Biochemist: The target is the thiamine-binding protein from Oceanidesulfovibrio: MSVILNISIFPLDKGENLGEYVARAMNVIKASGLPYVMGPMGTAIEGASVQEVLELAARCYAELEPDCERVYMMMNVDARKGRTEGLRTKVESVQAKMAGGTA

The starting nanobody, numbered sequentially along its chain, is: EVQLVESGGGLVQPGGSLRLSCAASGVTFNVFLMGWFRQAPGKGREFVATHVLLGGVWRTNYADSVKGRFTISRDNAGNSVYLQMNSLRAEDTAVYYCLFMREPGPDSPGPGEYWGQGTQVTVSS

The two are predicted to dock like this:
């Protein structure tokens, strides 16, 4: 079972000073030990169950809640039975199809 | 309320060993993560090793650069975390920070991320 969560989380009440808050939330992800990929539109995280990736997302929110008046959090979840290493294989599958298409 | 005190840093030759300790003072409710980060001069804080409770089980994670040389451990009470550092290299020179994270609760209203003051590890011949 592979579950990929893409998460983007940040406060709406901090103006230009987002970096410290985003960093606190990202420390939760980095320290979790789950595979992750940071991107410009959010961070993709892979877990073994929907429950555990949502648990991690809730911890990211909880880091910001006490000192942020308003937090924006976007999440997308893709769960697939029989998949392992989904972050790596999903990219490699697209790359293989692009190469086949150009051949 | 919760304070973390690191100890065990120092100067050591390449190939040597050190054992870092981090003791939490106060009551540590709902802790789900204990671990170590490090920061070399001019660089950002880097993940080293953690114990994390996720999906109902405790997991242990290491940065690739320290696997096989460093071992994280904790006492049974959960108030202390340790880092055994063996086969030290010059690139391990950094300030090492202890990190605890806890779940929020009615008795824990503030942010759940607690950092220690840091302990210097210097690997030099």
């Amino acid at each position: 079972m592979s579950v990929i969560l893409n998460i983007s989380i940040f406060p709406l009440d901090k103006g230009e000073n987002l970096g410290e808050y985003v960093a606190r939330a990202m420390n939760v992800i980095k320290a979790s030990g789950l595979p992750y990929v940071m991107g410009p539109m959010g961070t993709a995280i892979e877990g073994a169950s929907v429950q555990e990736v949502l648990e991690l997302a809730a911890r990211c929110y909880a880091e910001l809640e006490p000192d942020c008046e308003r937090v924006y959090m976007m999440m997308n979840v893709d769960a697939r039975k029989g998949r392992t290493e989904g972050l790596r294989t999903k990219v490699e599958s697209v790359q293989a199809k692009m190469a086949g298409g150009t051949a | 309320e919760v304070q973390l005190v690191e100890s065990g840093g120092g100067l050591v030759q390449p190939g040597g060993s050190l054992r870092l300790s981090c003791a939490a003072s106060g009551v540590t409710f709902n802790v789900f993560l204990m671990g170590w980060f490090r920061q070399a001069p001019g660089k950002g804080r880097e993940f080293v090793a953690t114990h994390v409770l996720l999906g109902g089980v405790w997991r242990t994670n290491y940065a690739d650069s320290v696997k096989g040389r460093f071992t994280i451990s904790r006492d049974n009470a959960g108030n202390s975390v340790y880092l055994q550092m063996n086969s030290l290299r010059a690139e391990d020179t950094a300030v090492y920070y202890c990190l605890f994270m806890r779940e929020p609760g009615p008795d824990s209203p503030g942010p759940g991320e607690y950092w220690g003051q840091g302990t210097q590890v210097t690997v030099s011949s």

Structural biologist: Every structure and effect on binding here is a computational prediction, not a measurement.

Biochemist: The first candidate is Phe32Leu + Leu54Phe + Pro104Ile. Binder Phe32 rests on target Arg59, Leu54 on target Leu34, Glu52 and Glu55, and Pro104 on target Ala62. Is binding better, or not?

Structural biologist: It's predicted to be far worse, so the starting design stays. No reliable complex emerges, leaving no way to single out a swap.

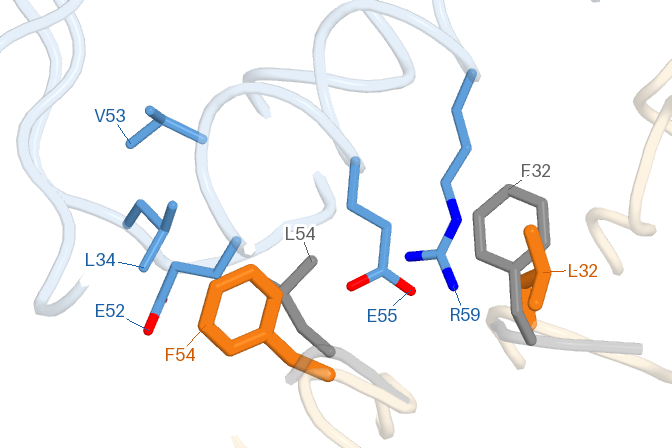
Leu54Phe and Phe32Leu overlaid on the earlier pose near target Leu34, Glu52, Glu55 and Arg59, with old side chains gray, new ones orange and target residues blue. Only one of the repeated predictions is pictured each time, with dashes for its possible hydrogen bonds; only those that persist from model to model count as bonds in the text.

Biochemist: In the binder's CDR3 loop, Glu103 pairs with target Arg59 but lies near target Glu55, Pro104 meets target Ala62, and Pro106 has no steady partner. Is binding lost with Glu103Ala + Pro104Arg + Pro106Arg?

Structural biologist: No, predicted binding is gained, making this the best design so far. Arg104 contacts target Glu63 and Pro66 and forms a salt bridge with Asp67, despite nearby target Arg24. Arg106 pairs with target Glu65, while Ala103 gives up both a salt bridge and a repulsion. Together, the swaps probably suit this acidic patch better.

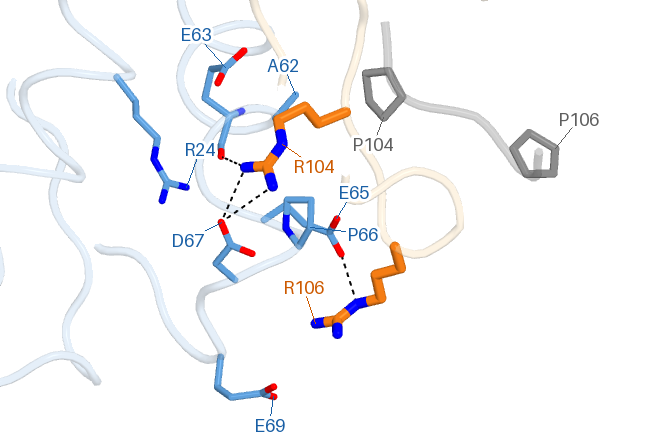
Pro104Arg and Pro106Arg beside target Arg24, Glu63, Glu65, Pro66 and Asp67.

Biochemist: Binder Leu53 grazes target Glu55 and Arg59, Leu54 lies against target Glu52, Glu55 and Leu56, and Gly105 skims target Glu65 and Pro66. Does Leu53His + Leu54Pro + Gly105Gln lose affinity?

Structural biologist: Yes, predicted affinity falls sharply. Pro54 retains only target Glu55, and binder Gly55, Arg104 and Arg106 lose hydrogen bonds. Proline may distort the CDR2 loop, though its effect isn't isolated.

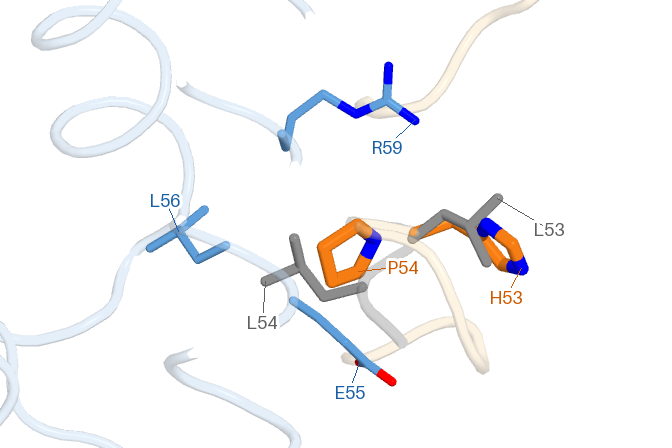
Leu54Pro and Leu53His near target Glu55, Leu56 and Arg59, with the old binder overlaid on the new pose.

Biochemist: How does Leu54Arg + Gly105Ser + Pro109Ser alter the interaction? It replaces the same Leu54 and Gly105, plus a proline brushing target Pro66.

Structural biologist: The modelled interaction is diminished. Arg54 gains a salt bridge to target Glu52 and a hydrogen bond to the target Ser32 backbone, but binder Asn61 loses its own bond there, and neither new serine holds a contact. The new bonds may simply not repay those losses.

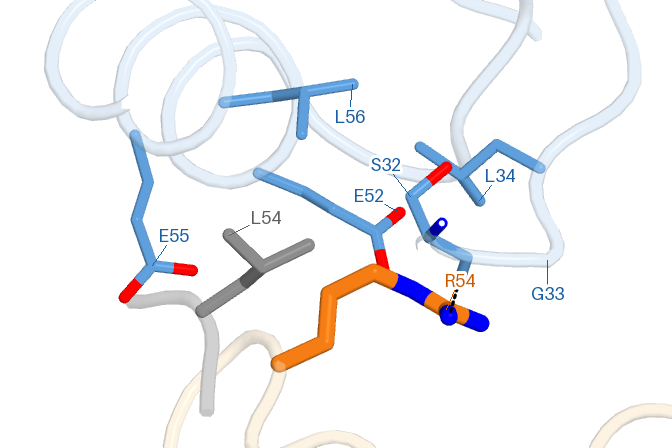
Leu54Arg among target Ser32, Leu34, Glu52, Glu55 and Leu56.

Biochemist: Binder Val52 just reaches target Ser32, Gly105 skims target Glu65 and Pro66, and Ser108 has no stable contact. Is binding better after Val52Ile + Gly105Ile + Ser108Gly?

Structural biologist: Better, yes, in the prediction, and this becomes the best design so far. Ile52 settles against target Ser32, binder Phe32 gains target Glu63, and binder Met101 gains target Asn27, although binder Leu54 and Arg104 shed some contacts. Isoleucine's extra carbon plausibly fills a gap at 52, while the other swaps may reshape CDR3.

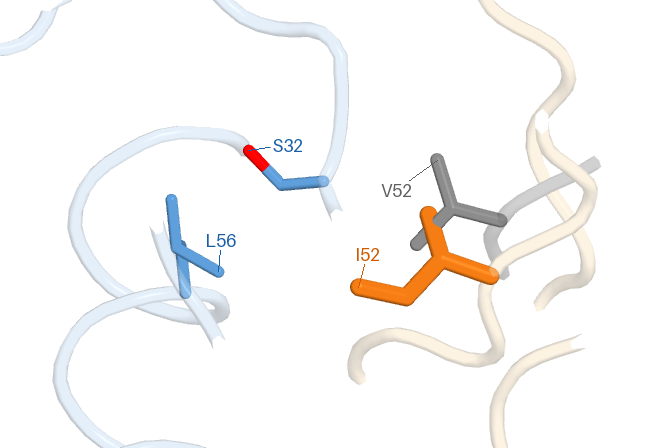
Val52Ile beside target Ser32 and Leu56.

Biochemist: Binder Thr50 hydrogen-bonds to the target Ala31 backbone and touches target Ser32, while Leu99 grazes that alanine. Is binding lost with Thr50Ile + Leu99Ile?

Structural biologist: Yes, predicted binding declines steeply, with no dependable pose. Isoleucine lacks threonine's hydroxyl, so losing that hydrogen bond is a plausible contributor.

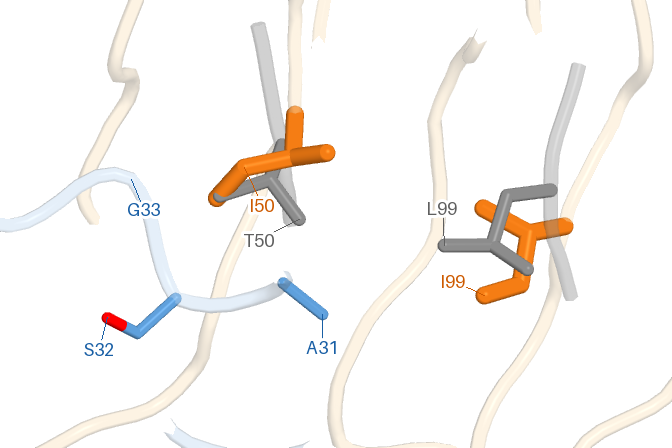
Thr50Ile and Leu99Ile near target Ala31, Ser32 and Gly33.

Biochemist: Binder Leu33 sits against target Ala31, and the binder's own Arg59 forms a salt bridge with target Glu52. Does Leu33Ser + Arg59Asn lose affinity?

Structural biologist: Yes, a large loss is predicted, and the binder can't be placed reliably. Removing a hydrophobic contact and a charge pair together is probably too costly.

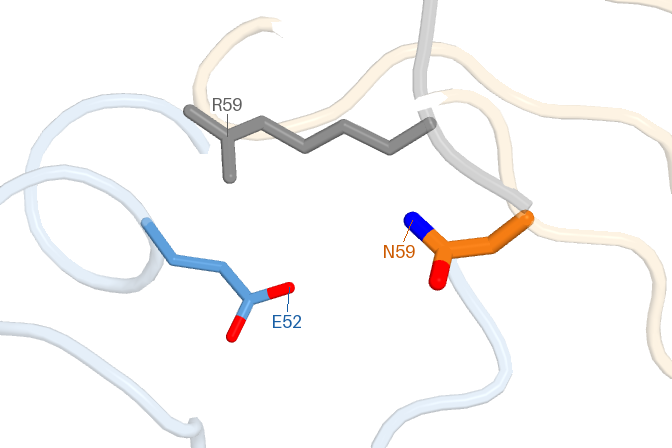
Binder Arg59Asn opposite target Glu52.

Biochemist: Binder Arg106 now only brushes target Pro66, and Gly108 has no steady partner. What does Arg106Ser + Gly108Ser do to the interaction?

Structural biologist: It's predicted to weaken. Ser106 grazes target Glu65, and contacts reshuffle, with binder Phe32 losing target Glu63. Less positive charge near an acidic patch, or less loop flexibility, could explain it.

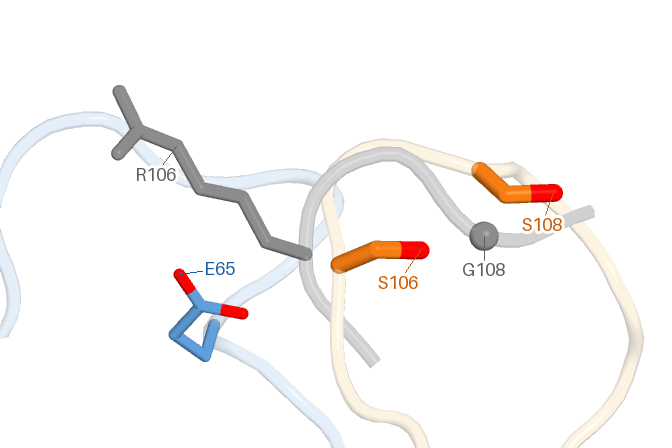
Arg106Ser and Gly108Ser near target Glu65, with the old binder overlaid on the new pose.

Biochemist: Binder Phe32 nestles among target Val28, Arg59 and Glu63, and Leu99 just reaches target Ala31. Is binding better after Phe32Trp + Leu99Trp, or not?

Structural biologist: No, it's computed to be much worse. Trp99 presses against target Ala31, but binder Phe37 loses that contact, Trp32 misses target Glu63, and binder Thr50 slips off target Ser32. The larger rings may crowd their neighbors.

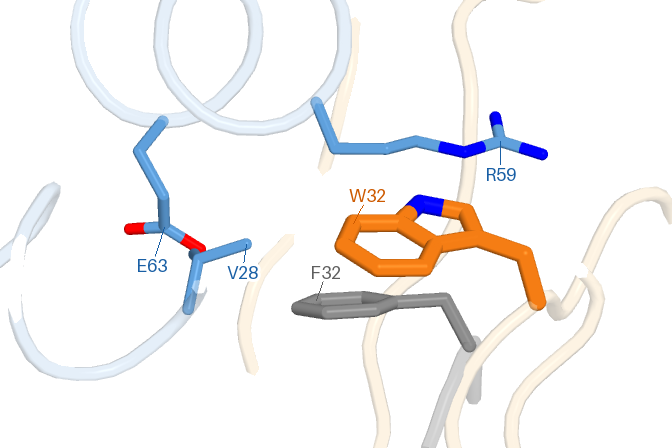
Phe32Trp among target Val28, Arg59 and Glu63.

Biochemist: Is binding lost with Thr50Ser + Arg59His? The threonine holds target Ala31 and Ser32, and the arginine pairs with target Glu52.

Structural biologist: Yes, predicted binding drops greatly, and no convincing complex forms. Serine keeps a hydroxyl but lacks the methyl group, while the shorter, mostly neutral histidine is unlikely to keep the salt bridge.

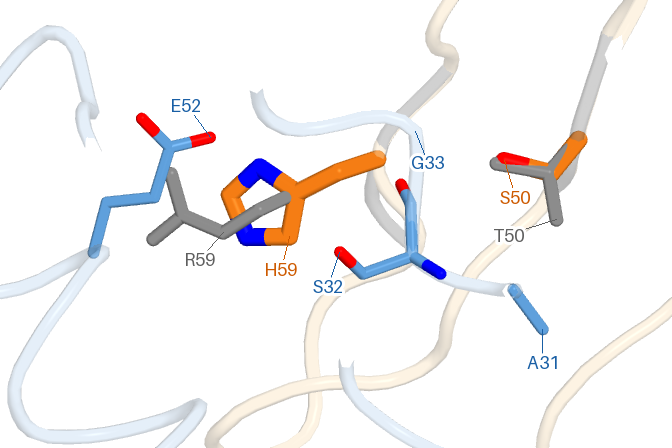
Thr50Ser and Arg59His overlaid on the earlier pose near target Ala31, Ser32 and Glu52.

Biochemist: Does Phe32Glu + Thr50Ile + Leu54Val lose affinity? Binder Phe32 and Thr50 have the partners just described, and Leu54 now lies against target Glu55, Leu56 and Arg59.

Structural biologist: Yes, expected affinity is far lower, and the pose is uncertain. Glutamate could repel target Glu63, isoleucine can't supply the side-chain hydrogen bond, and valine has less reach. Any of these might contribute.

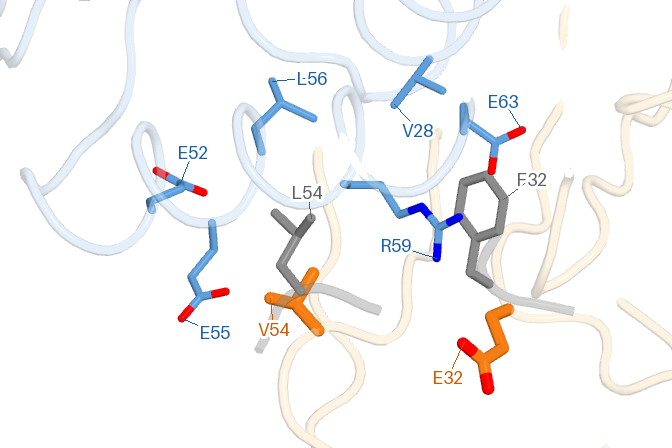
Leu54Val and Phe32Glu overlaid on the earlier pose near target Val28, Glu55, Leu56, Arg59 and Glu63.

Biochemist: Binder Ile52 rests on target Ser32, and Ile105 skims target Pro66. How does Ile52Leu + Ile105Gly change the interaction?

Structural biologist: The predicted interaction is greatly diminished. Leu52 still meets target Ser32, but binder Thr50 loses it, and Phe32 and Met101 lose target Glu63 and Asn27 respectively. Branching at 52 or bulk at 105 may help position these other binder residues.

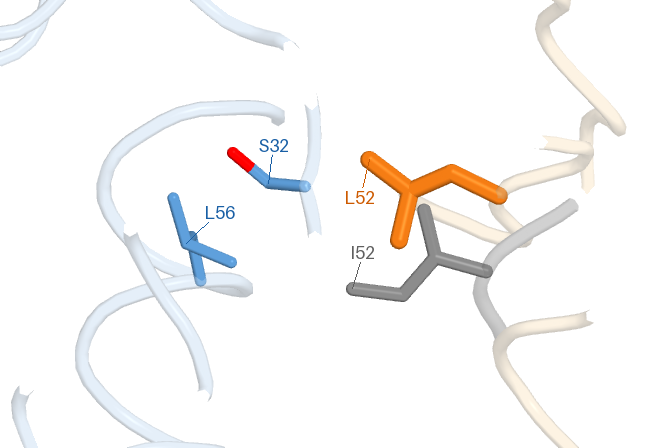
Ile52Leu beside target Ser32 and Leu56.

Biochemist: Is binding better after Phe32Arg + Thr50Gln + Ile105Tyr? These swaps replace the ring among target Val28, Arg59 and Glu63, the threonine bonded to target Ala31, and the isoleucine at the edge of target Pro66.

Structural biologist: No, it's predicted to be much worse, without a trustworthy pose to inspect. Arginine at 32 could be repelled by target Arg59, and glutamine may be too long to reproduce threonine's hydrogen bond.

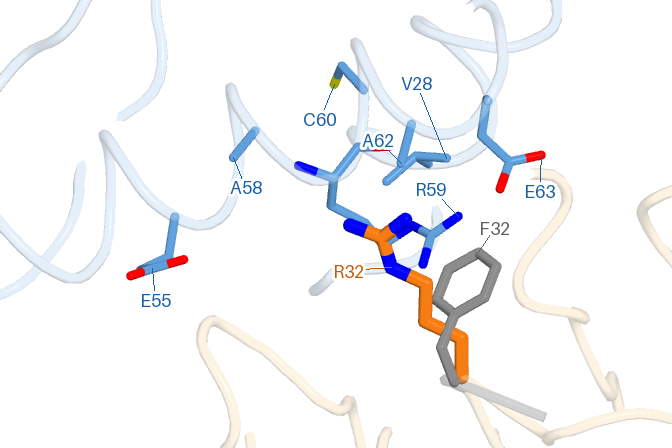
Phe32Arg overlaid on the earlier pose near target Val28, Glu55, Arg59 and Glu63.

Biochemist: Binder Leu54 contacts target Glu55, Leu56 and Arg59, while Arg102 and Glu113 lightly touch target Glu63 and Asn27 respectively. Is binding lost with Leu54Phe + Arg102Ser + Glu113Gln?

Structural biologist: Yes, modelled binding falls a long way. Phe54 trades target Leu56 for Glu52, Ser102 has no steady contact, and Gln113 bonds to the target Arg24 backbone. Binder Phe32 loses target Val28 and Glu63, suggesting that the central packing suffers.

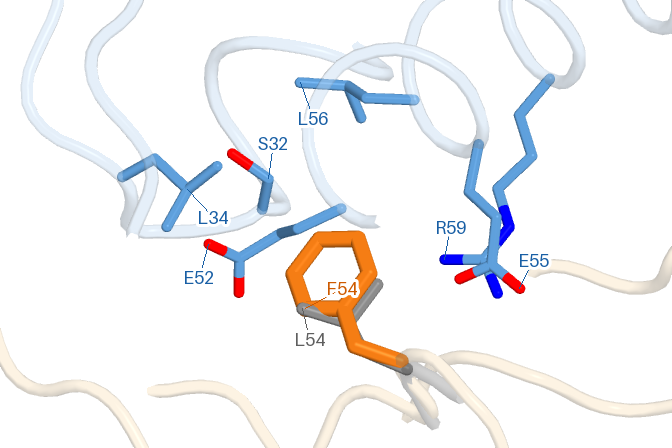
Leu54Phe near target Glu52, Glu55, Leu56 and Arg59, with the old binder overlaid on the new pose.

Biochemist: Binder Thr50 and Ile52 both lean on target Ser32, with the threonine also bonded to target Ala31, while Leu53 has no lasting contact. Does Thr50Ser + Ile52Val + Leu53Val lose affinity?

Structural biologist: Yes, the computed loss is large. Ser50 keeps the hydrogen bond and Val52 still meets target Ser32, but the binder shifts. Its Phe32 leaves target Val28 and Glu63, and its Met101 leaves target Asn27. Smaller side chains may let it settle differently, so the hydrogen bond alone seems insufficient to hold the pose.

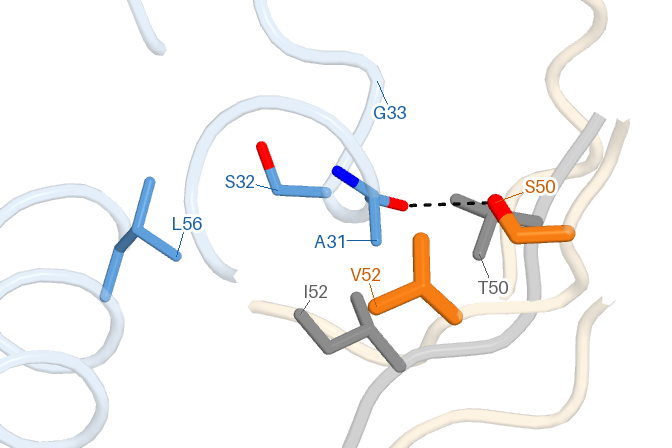
Thr50Ser and Ile52Val beside target Ala31, Ser32, Gly33 and Leu56.

Biochemist: Binder Leu33 sits against target Ala31, Gly55 grazes target Glu55, and Glu113 just reaches target Asn27. How does Leu33Phe + Gly55Arg + Glu113Gln alter the interaction?

Structural biologist: It's predicted to be much weaker, and the binder has no dependable placement. A ring at 33 may be too bulky, or arginine may strain a loop that suits glycine, but there are no reliable contacts to decide it.

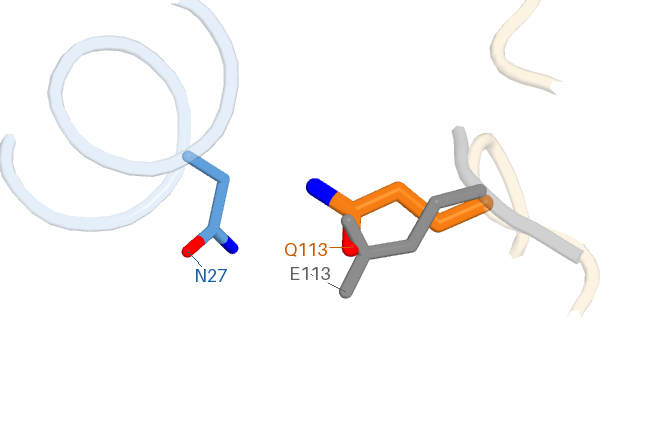
Glu113Gln overlaid on the earlier pose beside target Asn27.

Biochemist: Binder Phe29 has no steady target partner, and Leu33 has that same contact with target Ala31. Is binding better after Phe29Ser + Leu33Val, or not?

Structural biologist: Yes, predicted binding improves, and this is now the best design so far. Val33 still rests on target Ala31, Ser29 makes no lasting contact, and binder Phe37 loses its contact with that alanine. The contacts don't explain the gain. A more compact hydrophobic residue at 33 might fit better, or the swap at 29 might adjust the CDR1 loop.

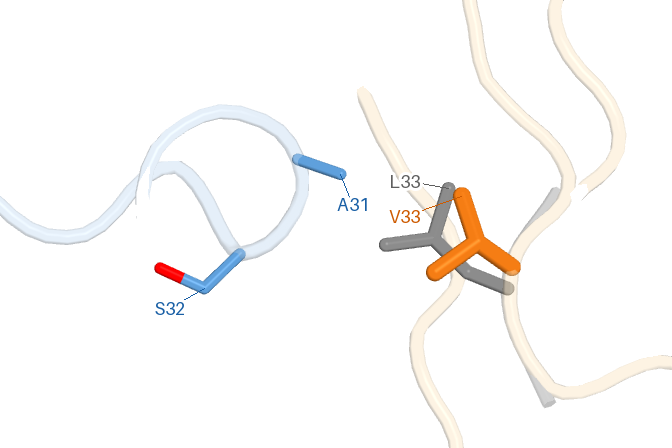
Leu33Val beside target Ala31 and Ser32.

Biochemist: None of binder Val57, Asp107 and Gly110 touches the target consistently. Is binding lost with Val57Thr + Asp107Gly + Gly110Arg?

Structural biologist: Yes, expected binding declines sharply. Arg110 makes a salt bridge with target Asp67, the other two still have no steady partners, and binder Arg106 comes off target Pro66. That hardly accounts for so large a drop, though moving a glycine within CDR3 could change the shapes the loop prefers.

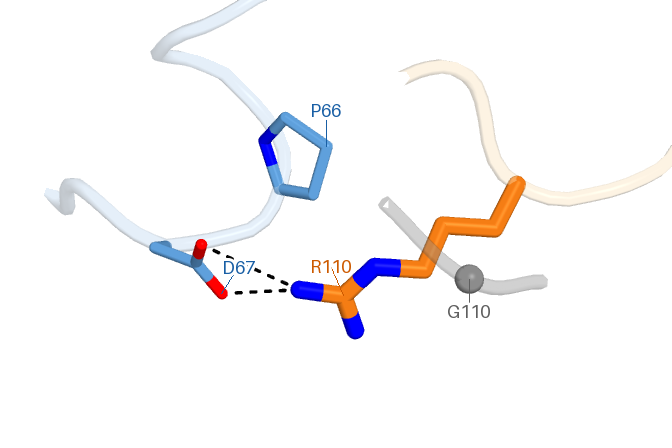
Gly110Arg near target Pro66 and Asp67, with the old binder overlaid on the new pose.

Biochemist: Binder Phe32 lies among target Val28, Arg59 and Glu63, Gly55 skims target Glu55, and Arg104 pairs with target Glu63 while lying against target Arg24. Does Phe32His + Gly55Lys + Arg104Tyr lose affinity?

Structural biologist: Yes, predicted affinity is far lower, and no clear pose emerges. Tyrosine can't keep the salt bridge, histidine is smaller and more polar than phenylalanine, and lysine restricts the backbone more than glycine. Each could play a part.

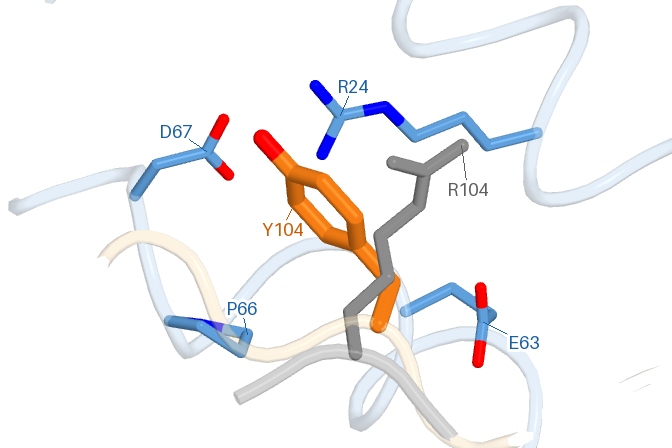
Arg104Tyr overlaid on the earlier pose near target Arg24, Glu63, Pro66 and Asp67.

Biochemist: Which design is best overall?

Structural biologist: The one carrying Phe29Ser + Leu33Val + Val52Ile + Glu103Ala + Pro104Arg + Gly105Ile + Pro106Arg + Ser108Gly. It's predicted to bind far better than the starting nanobody, with a confidently modelled interface. Its sequence is: EVQLVESGGGLVQPGGSLRLSCAASGVTSNVFVMGWFRQAPGKGREFVATHILLGGVWRTNYADSVKGRFTISRDNAGNSVYLQMNSLRAEDTAVYYCLFMRARIRDGPGPGEYWGQGTQVTVSS

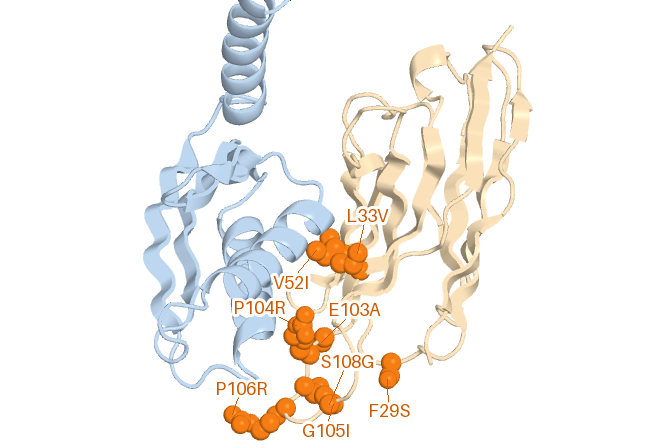
The whole final complex, with the target pale blue, the binder pale orange and the side chains that differ from the start as orange spheres.

Biochemist: What does this target want from a binder?

Structural biologist: The predictions favor a close fit around target residues 27 to 33. Binder position 32 suits a phenylalanine spanning target Val28, Arg59 and Glu63, and position 33 a modest hydrophobic side chain such as valine against target Ala31. Threonine at 50 bonds to the target Ala31 backbone and joins isoleucine at 52 against target Ser32. Binder Met101 covers target Asn27 and Val28, and binder Glu113 hydrogen-bonds to that asparagine. The binder's framework contributes too, with Phe37 on target Lys30, Phe47 on target Gly33, and Asn61 bonded to the target Ser32 backbone.

Around that core, they favor leucine at binder position 54 along target Glu55, Leu56 and Arg59, and arginines facing acidic residues. In the final design, binder Arg59, Arg104 and Arg106 pair with target Glu52, Glu63 and Glu69 respectively.

They disfavor candidates that replace binder Phe32, Thr50 or Leu54, remove those arginines, or put large rings beside target Ala31. An extra salt bridge is no guarantee either, since the candidates with arginine at 54 or 110 make one and still fare worse. Because the swaps always come in groups, these preferences are inferences about single positions from how the combinations behave.